# Substitutions in a nanobody against CutA

The nanobody covered a largely acidic surface of CutA, a divalent-cation tolerance protein from Micrococcales. One helix offered neighboring glutamates and ran into a loop with exposed backbone, a proline and a tyrosine. Another helix presented an aspartate, a phenylalanine and a lysine. All structures here were modeled, and every statement about binding is a prediction drawn from those models, not a measurement.

Target sequence: MNDVVEVIVTGPPDFMQKLVETLIGERLIACGQLAPIMSTYRWQGAVENATEVRAILHTTRECSDLVMRRIQEEHPYEVPCILISPVMAGNSRYLAWVAQETHKGPSSS

Starting nanobody: QVQLQESGGGLVQPGGSLRLSCAASGSLLSIKLVGWYRQPPGKQREWVATIYASGSTYYADSVKGRFAISRDNAKNTVYLQMNDLKPEDTAVYYCNARKGDLSSWGQGTQVTVSS

In silico complex, binder last:
């Protein structure tokens, strides 16, 4: 079993870009993949749409709780979409790279 | 705990401007982020804009380019400058301040844009 997880986050485009840059700079994630999306949901009997960005973040199980807390603390939405999924299998060199590029939790200093 | 009071709402014609204020009873220096939200008639409250302690700002697509959020730490106040107002901007506007897990809401100020 590898130690890599995917974190899915959606939100406003500019915020999502900055979030990914910050998390990479702090070595909390190894990679952030951004895609424009249209979210569709029901409200008061009508289908509503919103344009936003979905990010797929690759990190380790050890970092994932801290990543989620950082996103929750900084996300502008009241109830942001933040989901964590284990990676069942993948390219072994990629998985090793993810572990190499992330911390195993925050530094005490 | 931080208490918030919104002001500056009112009735305005399409194309007009308003500046909303969110006055805090405590220091904004300890607050990580402040956001403006709005609840249009018969709809859920939706995010409008956020300003962080760092000075970074973000906006919903529907208001980008028309609204500007700013903060004055000396006055413990966050502002929302609303320009080129449209009827769909009609809503009760709320500010929200977050500090860790704690969240404080104001009571809201009504903005009505009608011809």
């Amino acid at each position: 079993m590898n130690d890599v997880v995917e974190v899915i986050v959606t939100g406003p485009p500019d915020f999502m870009q900055k979030l990914v840059e910050t998390l990479i700079g702090e070595r909390l994630i190894a990679c952030g993949q951004l895609a424009p999306i249209m979210s569709t949901y029901r409200w008061q009997g009508a289908v509503e749409n919103a344009t936003e960005v979905r990010a797929i973040l690759h990190t380790t199980r050890e970092c994932s709780d801290l990543v989620m807390r950082r996103i929750q603390e900084e996300h502008p939405y009241e109830v942001p979409c933040i989901l964590i999924s284990p990676v069942m299998a993948g390219n072994s060199r990629y998985l090793a790279w993810v572990a190499q590029e992330t911390h195993k939790g925050p530094s005490s200093s | 705990q931080v208490q918030l009071q919104e002001s500056g709402g009112g009735l305005v014609q399409p194309g007009g401007s308003l500046r909303l204020s969110c006055a805090a009873s405590g220091s904004l220096l300890s607050i990580k982020l402040v956001g403006w939200y709005r609840q249009p008639p018969g709809k859920q409250r939706e995010w409008v804009a956020t300003i962080y302690a760092s000075g970074s700002t973000y906006y919903a697509d529907s208001v980008k380019g028309r609204f500007a959020i700013s903060r004055d730490n000396a006055k413990n106040t966050v502002y929302l400058q609303m320009n080129d107002l449209k009827p769909e901007d009609t809503a009760v506007y709320y500010c929200n301040a977050r500090k860790g897990d704690l969240s404080s809401w104001g009571q809201g100020t009504q903005v009505t844009v009608s011809s």

Numbering is sequential along each chain and follows no antibody scheme. A script made substitutions in the best design so far, called the reference.

Trial 1. L33V shortened a CDR1 leucine that rested against target E74, and T50S trimmed a CDR2 threonine that grazed target P76. Predicted affinity was far lower than for the starting design. The variant could not be placed reliably on CutA, perhaps because the smaller side chains left the interface too loosely filled.

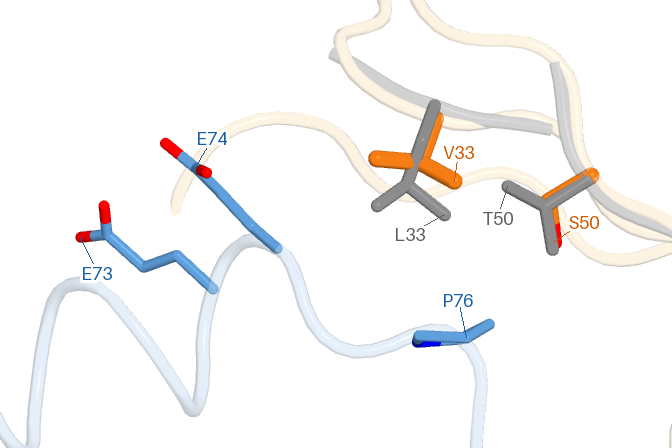
L33V and T50S overlaid on the reference pose, with old side chains in gray, new ones in orange and target E73, E74 and P76 in blue. Dashes in these pictures mark polar contacts in a single prediction; the text goes by what most predictions agree on, which may be fewer bonds.

Trial 2. K32R and L33P changed adjacent CDR1 residues that both lay against target E74. The lysine also formed salt bridges with target E73 and E74, close to the like charge of target R70. The pair was computed to be strongly unfavorable, and no dependable pose emerged. Arginine preserves the charge, so suspicion fell on proline, which restricts the backbone and may have distorted the loop.

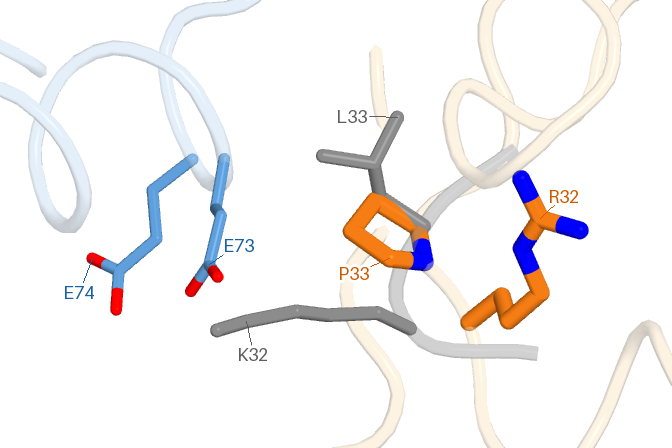
K32R and L33P on the reference pose, beside target E73 and E74.

Trial 3. T50K and Y52D put charges into CDR2. Binder T50 had only brushed target P76, while Y52 lay against target E74 and hydrogen-bonded to its backbone. Predicted affinity fell steeply, and the binding geometry was uncertain. Replacing an aromatic ring with a carboxylate near a glutamate could have been costly, as could crowding in a long lysine.

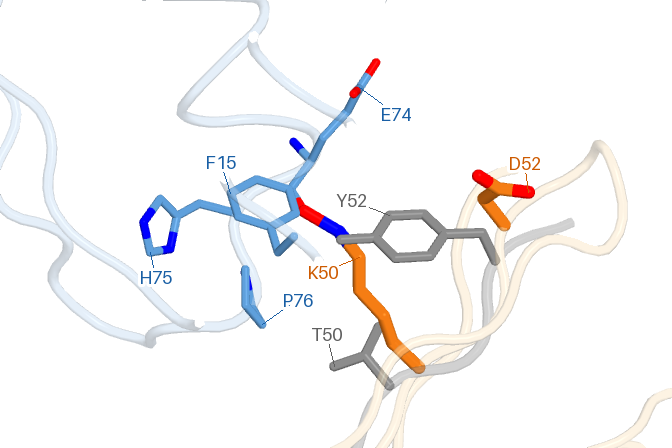
Y52D and T50K with target F15, E74, H75 and P76.

Trial 4. K32H replaced the lysine that paired with target E73 and E74, and Y58F removed the hydroxyl from a CDR2 ring lying across target D14, F15 and K18. The result was computed to be favorable and became the reference. H32 gave up the salt bridges but stayed against E74 and hydrogen-bonded to it, while F58 kept the same neighbors. Histidine may have eased repulsion from target R70, and phenylalanine may have avoided the cost of stripping water from a hydroxyl.

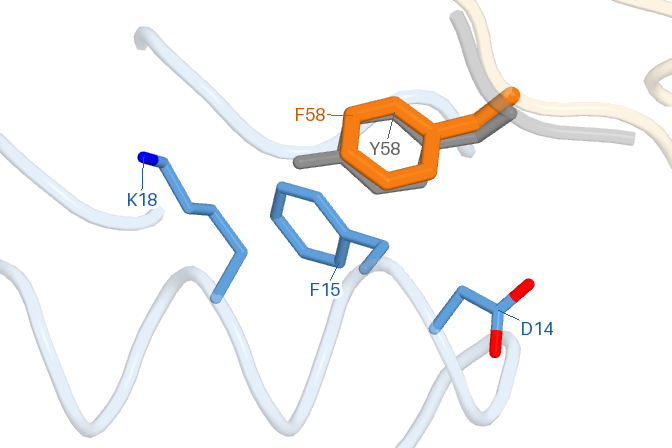
Y58F beside target D14, F15 and K18.

Trial 5. H32N exchanged the histidine bonded to target E74, while R98H shortened a CDR3 arginine that hydrogen-bonded to the backbone of target H75. Predicted affinity was much lower. The model offered no trustworthy contacts, though both replacements may have been too short to reach the old partners.

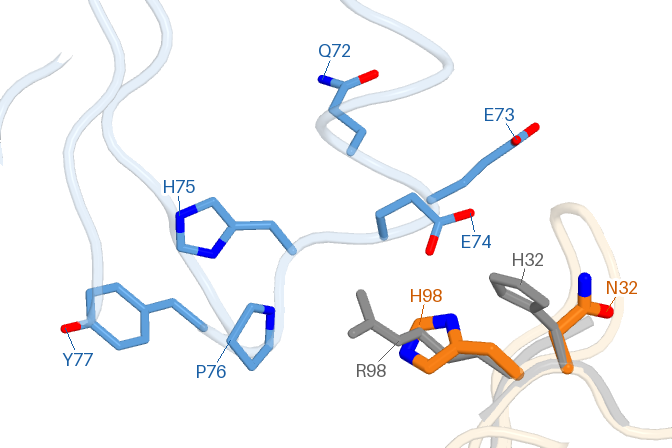
R98H and H32N on the reference pose, along target Q72 through Y77.

Trial 6. Y52I and F58L swapped CDR2 rings for aliphatic side chains. The tyrosine had engaged target E74, and the phenylalanine had covered target D14, F15 and K18. This was computed to be highly unfavorable, with no settled placement of the nanobody. Hydrophobicity alone was apparently insufficient, since branched side chains lack a flat face and isoleucine cannot replace tyrosine's hydrogen bond.

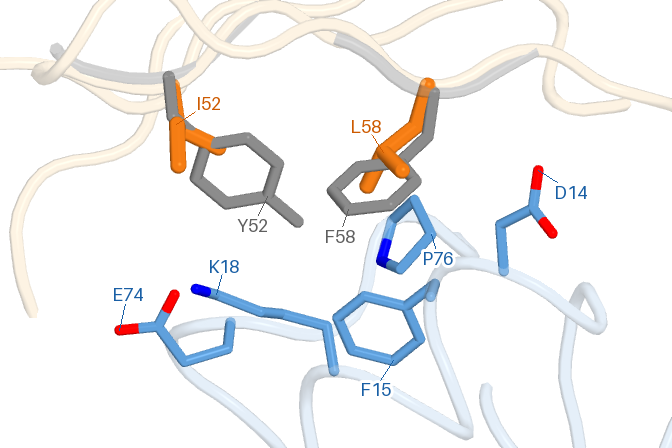
F58L and Y52I on the reference pose, near target D14, F15, K18, E74 and P76.

Trial 7. L33D altered a leucine that now only skimmed target E73 and E74, and Y52N removed the ring next to E74. Predicted affinity dropped sharply. No reliable complex was found, plausibly because aspartate brought negative charge toward the glutamates while asparagine sacrificed the tyrosine's reach.

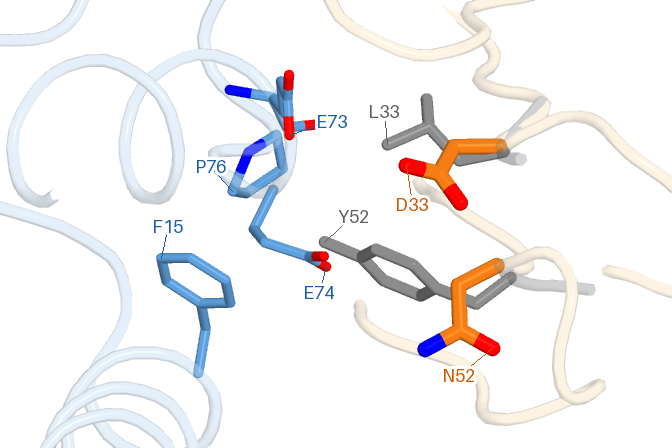
L33D and Y52N on the reference pose, with target F15, E73, E74 and P76.

Trial 8. L33K replaced the same leucine at the fringe of target E73 and E74, and T57I changed a CDR2 residue with no lasting target contact. Predicted affinity was higher, and both substitutions were carried forward. K33 hydrogen-bonded to the backbone of target E73, E74 and H75, while I57 found no regular partner. Binder H32 gained contact with E73, and binder R98 lost its bond to H75. Lysine probably suited this spot because the end of a helix exposes carbonyl oxygens, although an indirect contribution from I57 could not be excluded.

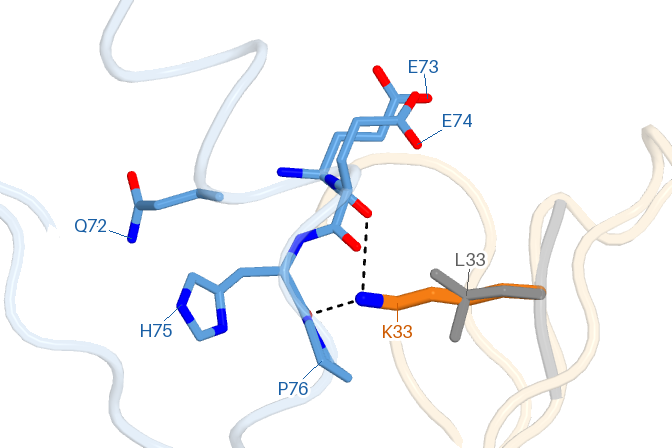
L33K beside target Q72 through P76.

Trial 9. K33S shortened the lysine that held the target backbone from E73 to H75, and F58Y restored the hydroxyl near target D14, F15 and K18. The combination was computed to be very unfavorable. S33 made no consistent contact, whereas Y58 kept the ring's neighbors. Binder R98 recovered its bond to H75, but binder H32 lost touch with E73. Serine's inability to reach the helix end seemed the likeliest cause.

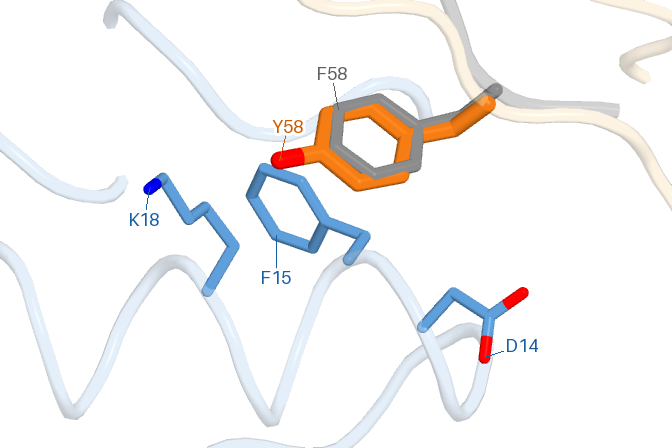
F58Y with target D14, F15 and K18.

Trial 10. S54D in CDR2 and L102D in CDR3 added acids where neither original residue had steadily touched CutA. Predicted affinity rose, making this the new reference. D54 formed a salt bridge with target K18, D102 stayed unengaged, and binder R98 settled against target E73. The new charge pair was the simplest explanation, suggesting that even an acidic surface can welcome an aspartate beside a local positive charge.

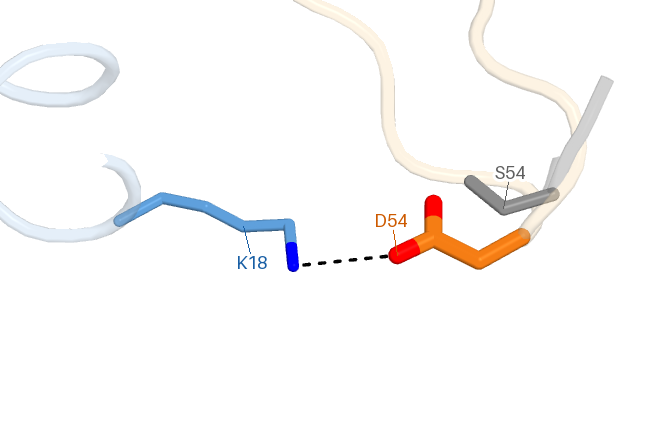
S54D and target K18.

Trial 11. H32R replaced the histidine touching target E73 and bonded to E74, while G100Q enlarged a CDR3 glycine that grazed E73. Predicted affinity was essentially unchanged, so the reference stayed. R32 formed salt bridges with both glutamates but sat near target R70. Binder K99 gained backbone bonds to target Q72 and H75 and contact with P76. However, binder K33 lost its bond to E74, and binder R98 left E73. These gains and losses may have canceled.

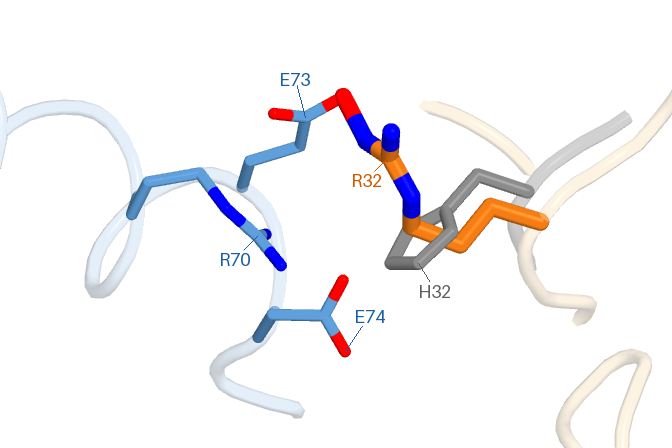
H32R among target R70, E73 and E74.

Trial 12. Y52F removed the hydroxyl from the tyrosine bonded to target E74's backbone, and G100F put a ring on the glycine near target E73. The pair was computed to be severely unfavorable, leaving no credible pose. The hydroxyl may have been important, but added bulk or lost flexibility in CDR3 could also explain the result.

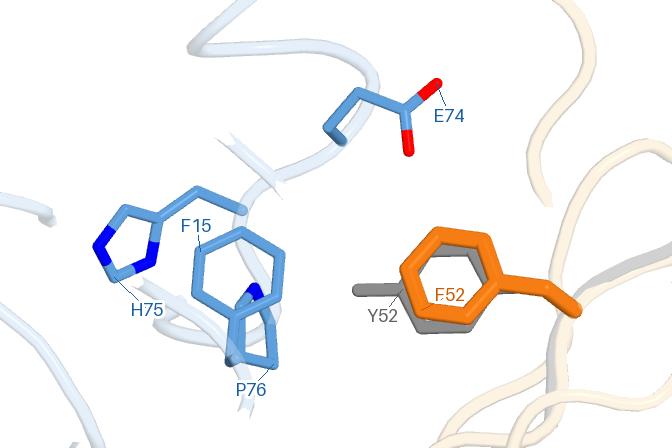
Y52F on the reference pose, near target F15, E74, H75 and P76.

Trial 13. K33L and F58Y restored starting residues in place of the lysine bonded to the target's E73 to H75 backbone and the phenylalanine over target D14, F15 and K18. Predicted affinity was far lower, and the nanobody's position was unresolved. Losing the lysine's bonds probably mattered, though the contacts did not explain why residues tolerated at the start now fared so poorly.

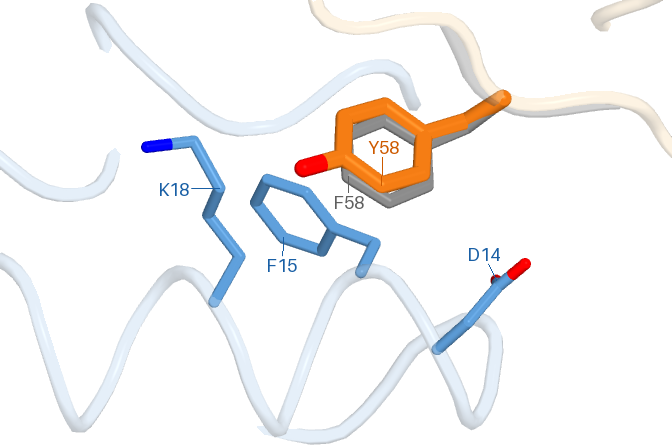
F58Y on the reference pose, facing target D14, F15 and K18.

Trial 14. H32W enlarged the histidine beside target E73 and E74, and K33N shortened the lysine at the helix end. Together they were computed to be strongly unfavorable. W32 found no stable contact, and N33 hydrogen-bonded only to E74. Binder R98 traded its contact with E73 for a backbone bond to target H75. CDR1 appeared to have lost most of its grip.

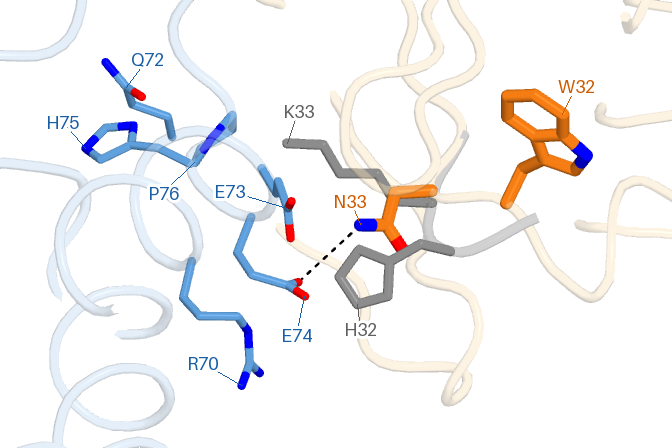
K33N and H32W with target R70 and Q72 through P76.

Trial 15. D54N neutralized the partner of target K18, and F58I removed the ring spanning target D14, F15 and K18. Predicted affinity was much lower. N54 had no persistent partner, while I58 touched target F15 and P76 but no longer D14 or K18. Both substitutions probably loosened the hold on that helix.

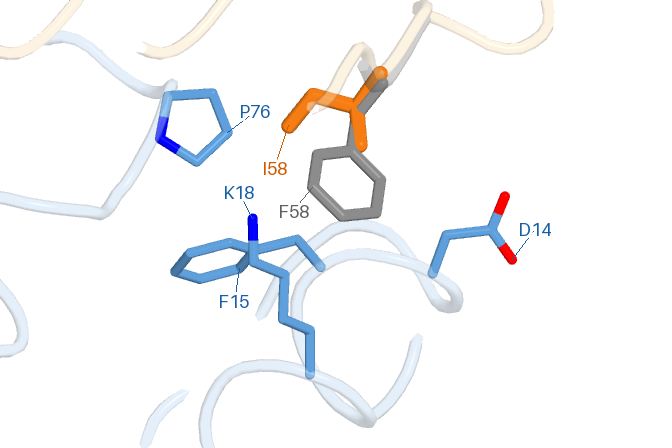
F58I with target D14, F15, K18 and P76.

Trial 16. S56D charged a CDR2 position that rested on target K18, and F58Y added a hydroxyl to the ring over target D14, F15 and K18. Predicted affinity was lower. D56 formed a salt bridge with K18, but Y58 lost contact with that lysine, and binder K64 lost its salt bridge to D14. The added charge pair apparently did not repay those losses.

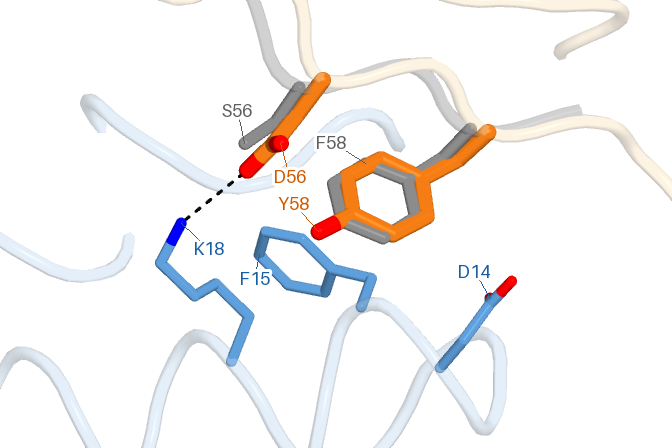
F58Y and S56D beside target D14, F15 and K18.

The best design was the one from trial 10, carrying K32H, L33K, S54D, T57I, Y58F and L102D. Its predicted affinity was far higher than at the start, and its interface was modeled with confidence.

Final nanobody: QVQLQESGGGLVQPGGSLRLSCAASGSLLSIHKVGWYRQPPGKQREWVATIYADGSIFYADSVKGRFAISRDNAKNTVYLQMNDLKPEDTAVYYCNARKGDDSSWGQGTQVTVSS

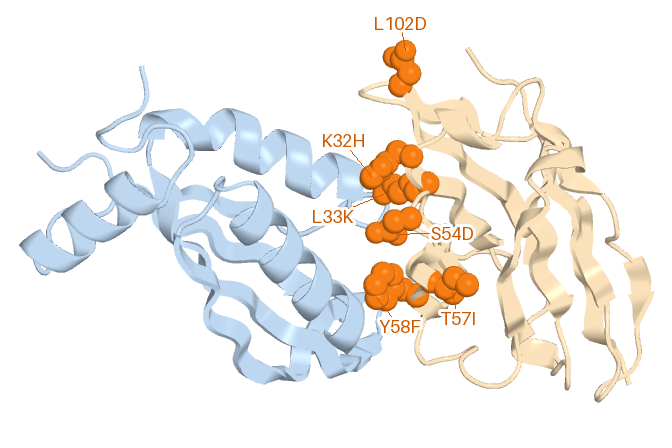
The final complex, with CutA in pale blue, the nanobody in pale orange and side chains that differ from the start as orange spheres.

Because substitutions came in pairs, preferences at single positions remained inferences. In CDR1, the predictions favored a long, positive side chain at binder position 33, where lysine reached the target backbone from E73 to H75. Position 32 suited a hydrogen-bonding histidine, with arginine comparable in one pairing. In CDR2, they favored tyrosine at 52 against target E74, aspartate at 54 opposite target K18, and phenylalanine at 58 across target D14, F15 and K18. Binder S56 added contact with K18, and binder R98 with E73.

The framework, never varied, supplied the rest. Binder W47 covered target P12, P76 and Y77, and binder Y37 bonded to the P76 backbone. Binder R45 and W105 met target E78, binder Q44 met target W43, and binder K64 paired with target D14.

The predictions argued against pairs that put a short side chain or proline at 33, replaced Y52, or made 58 aliphatic or tyrosine again. Overall, they favored keeping the aromatic contacts and adding charge where it reached a partner without displacing existing interactions.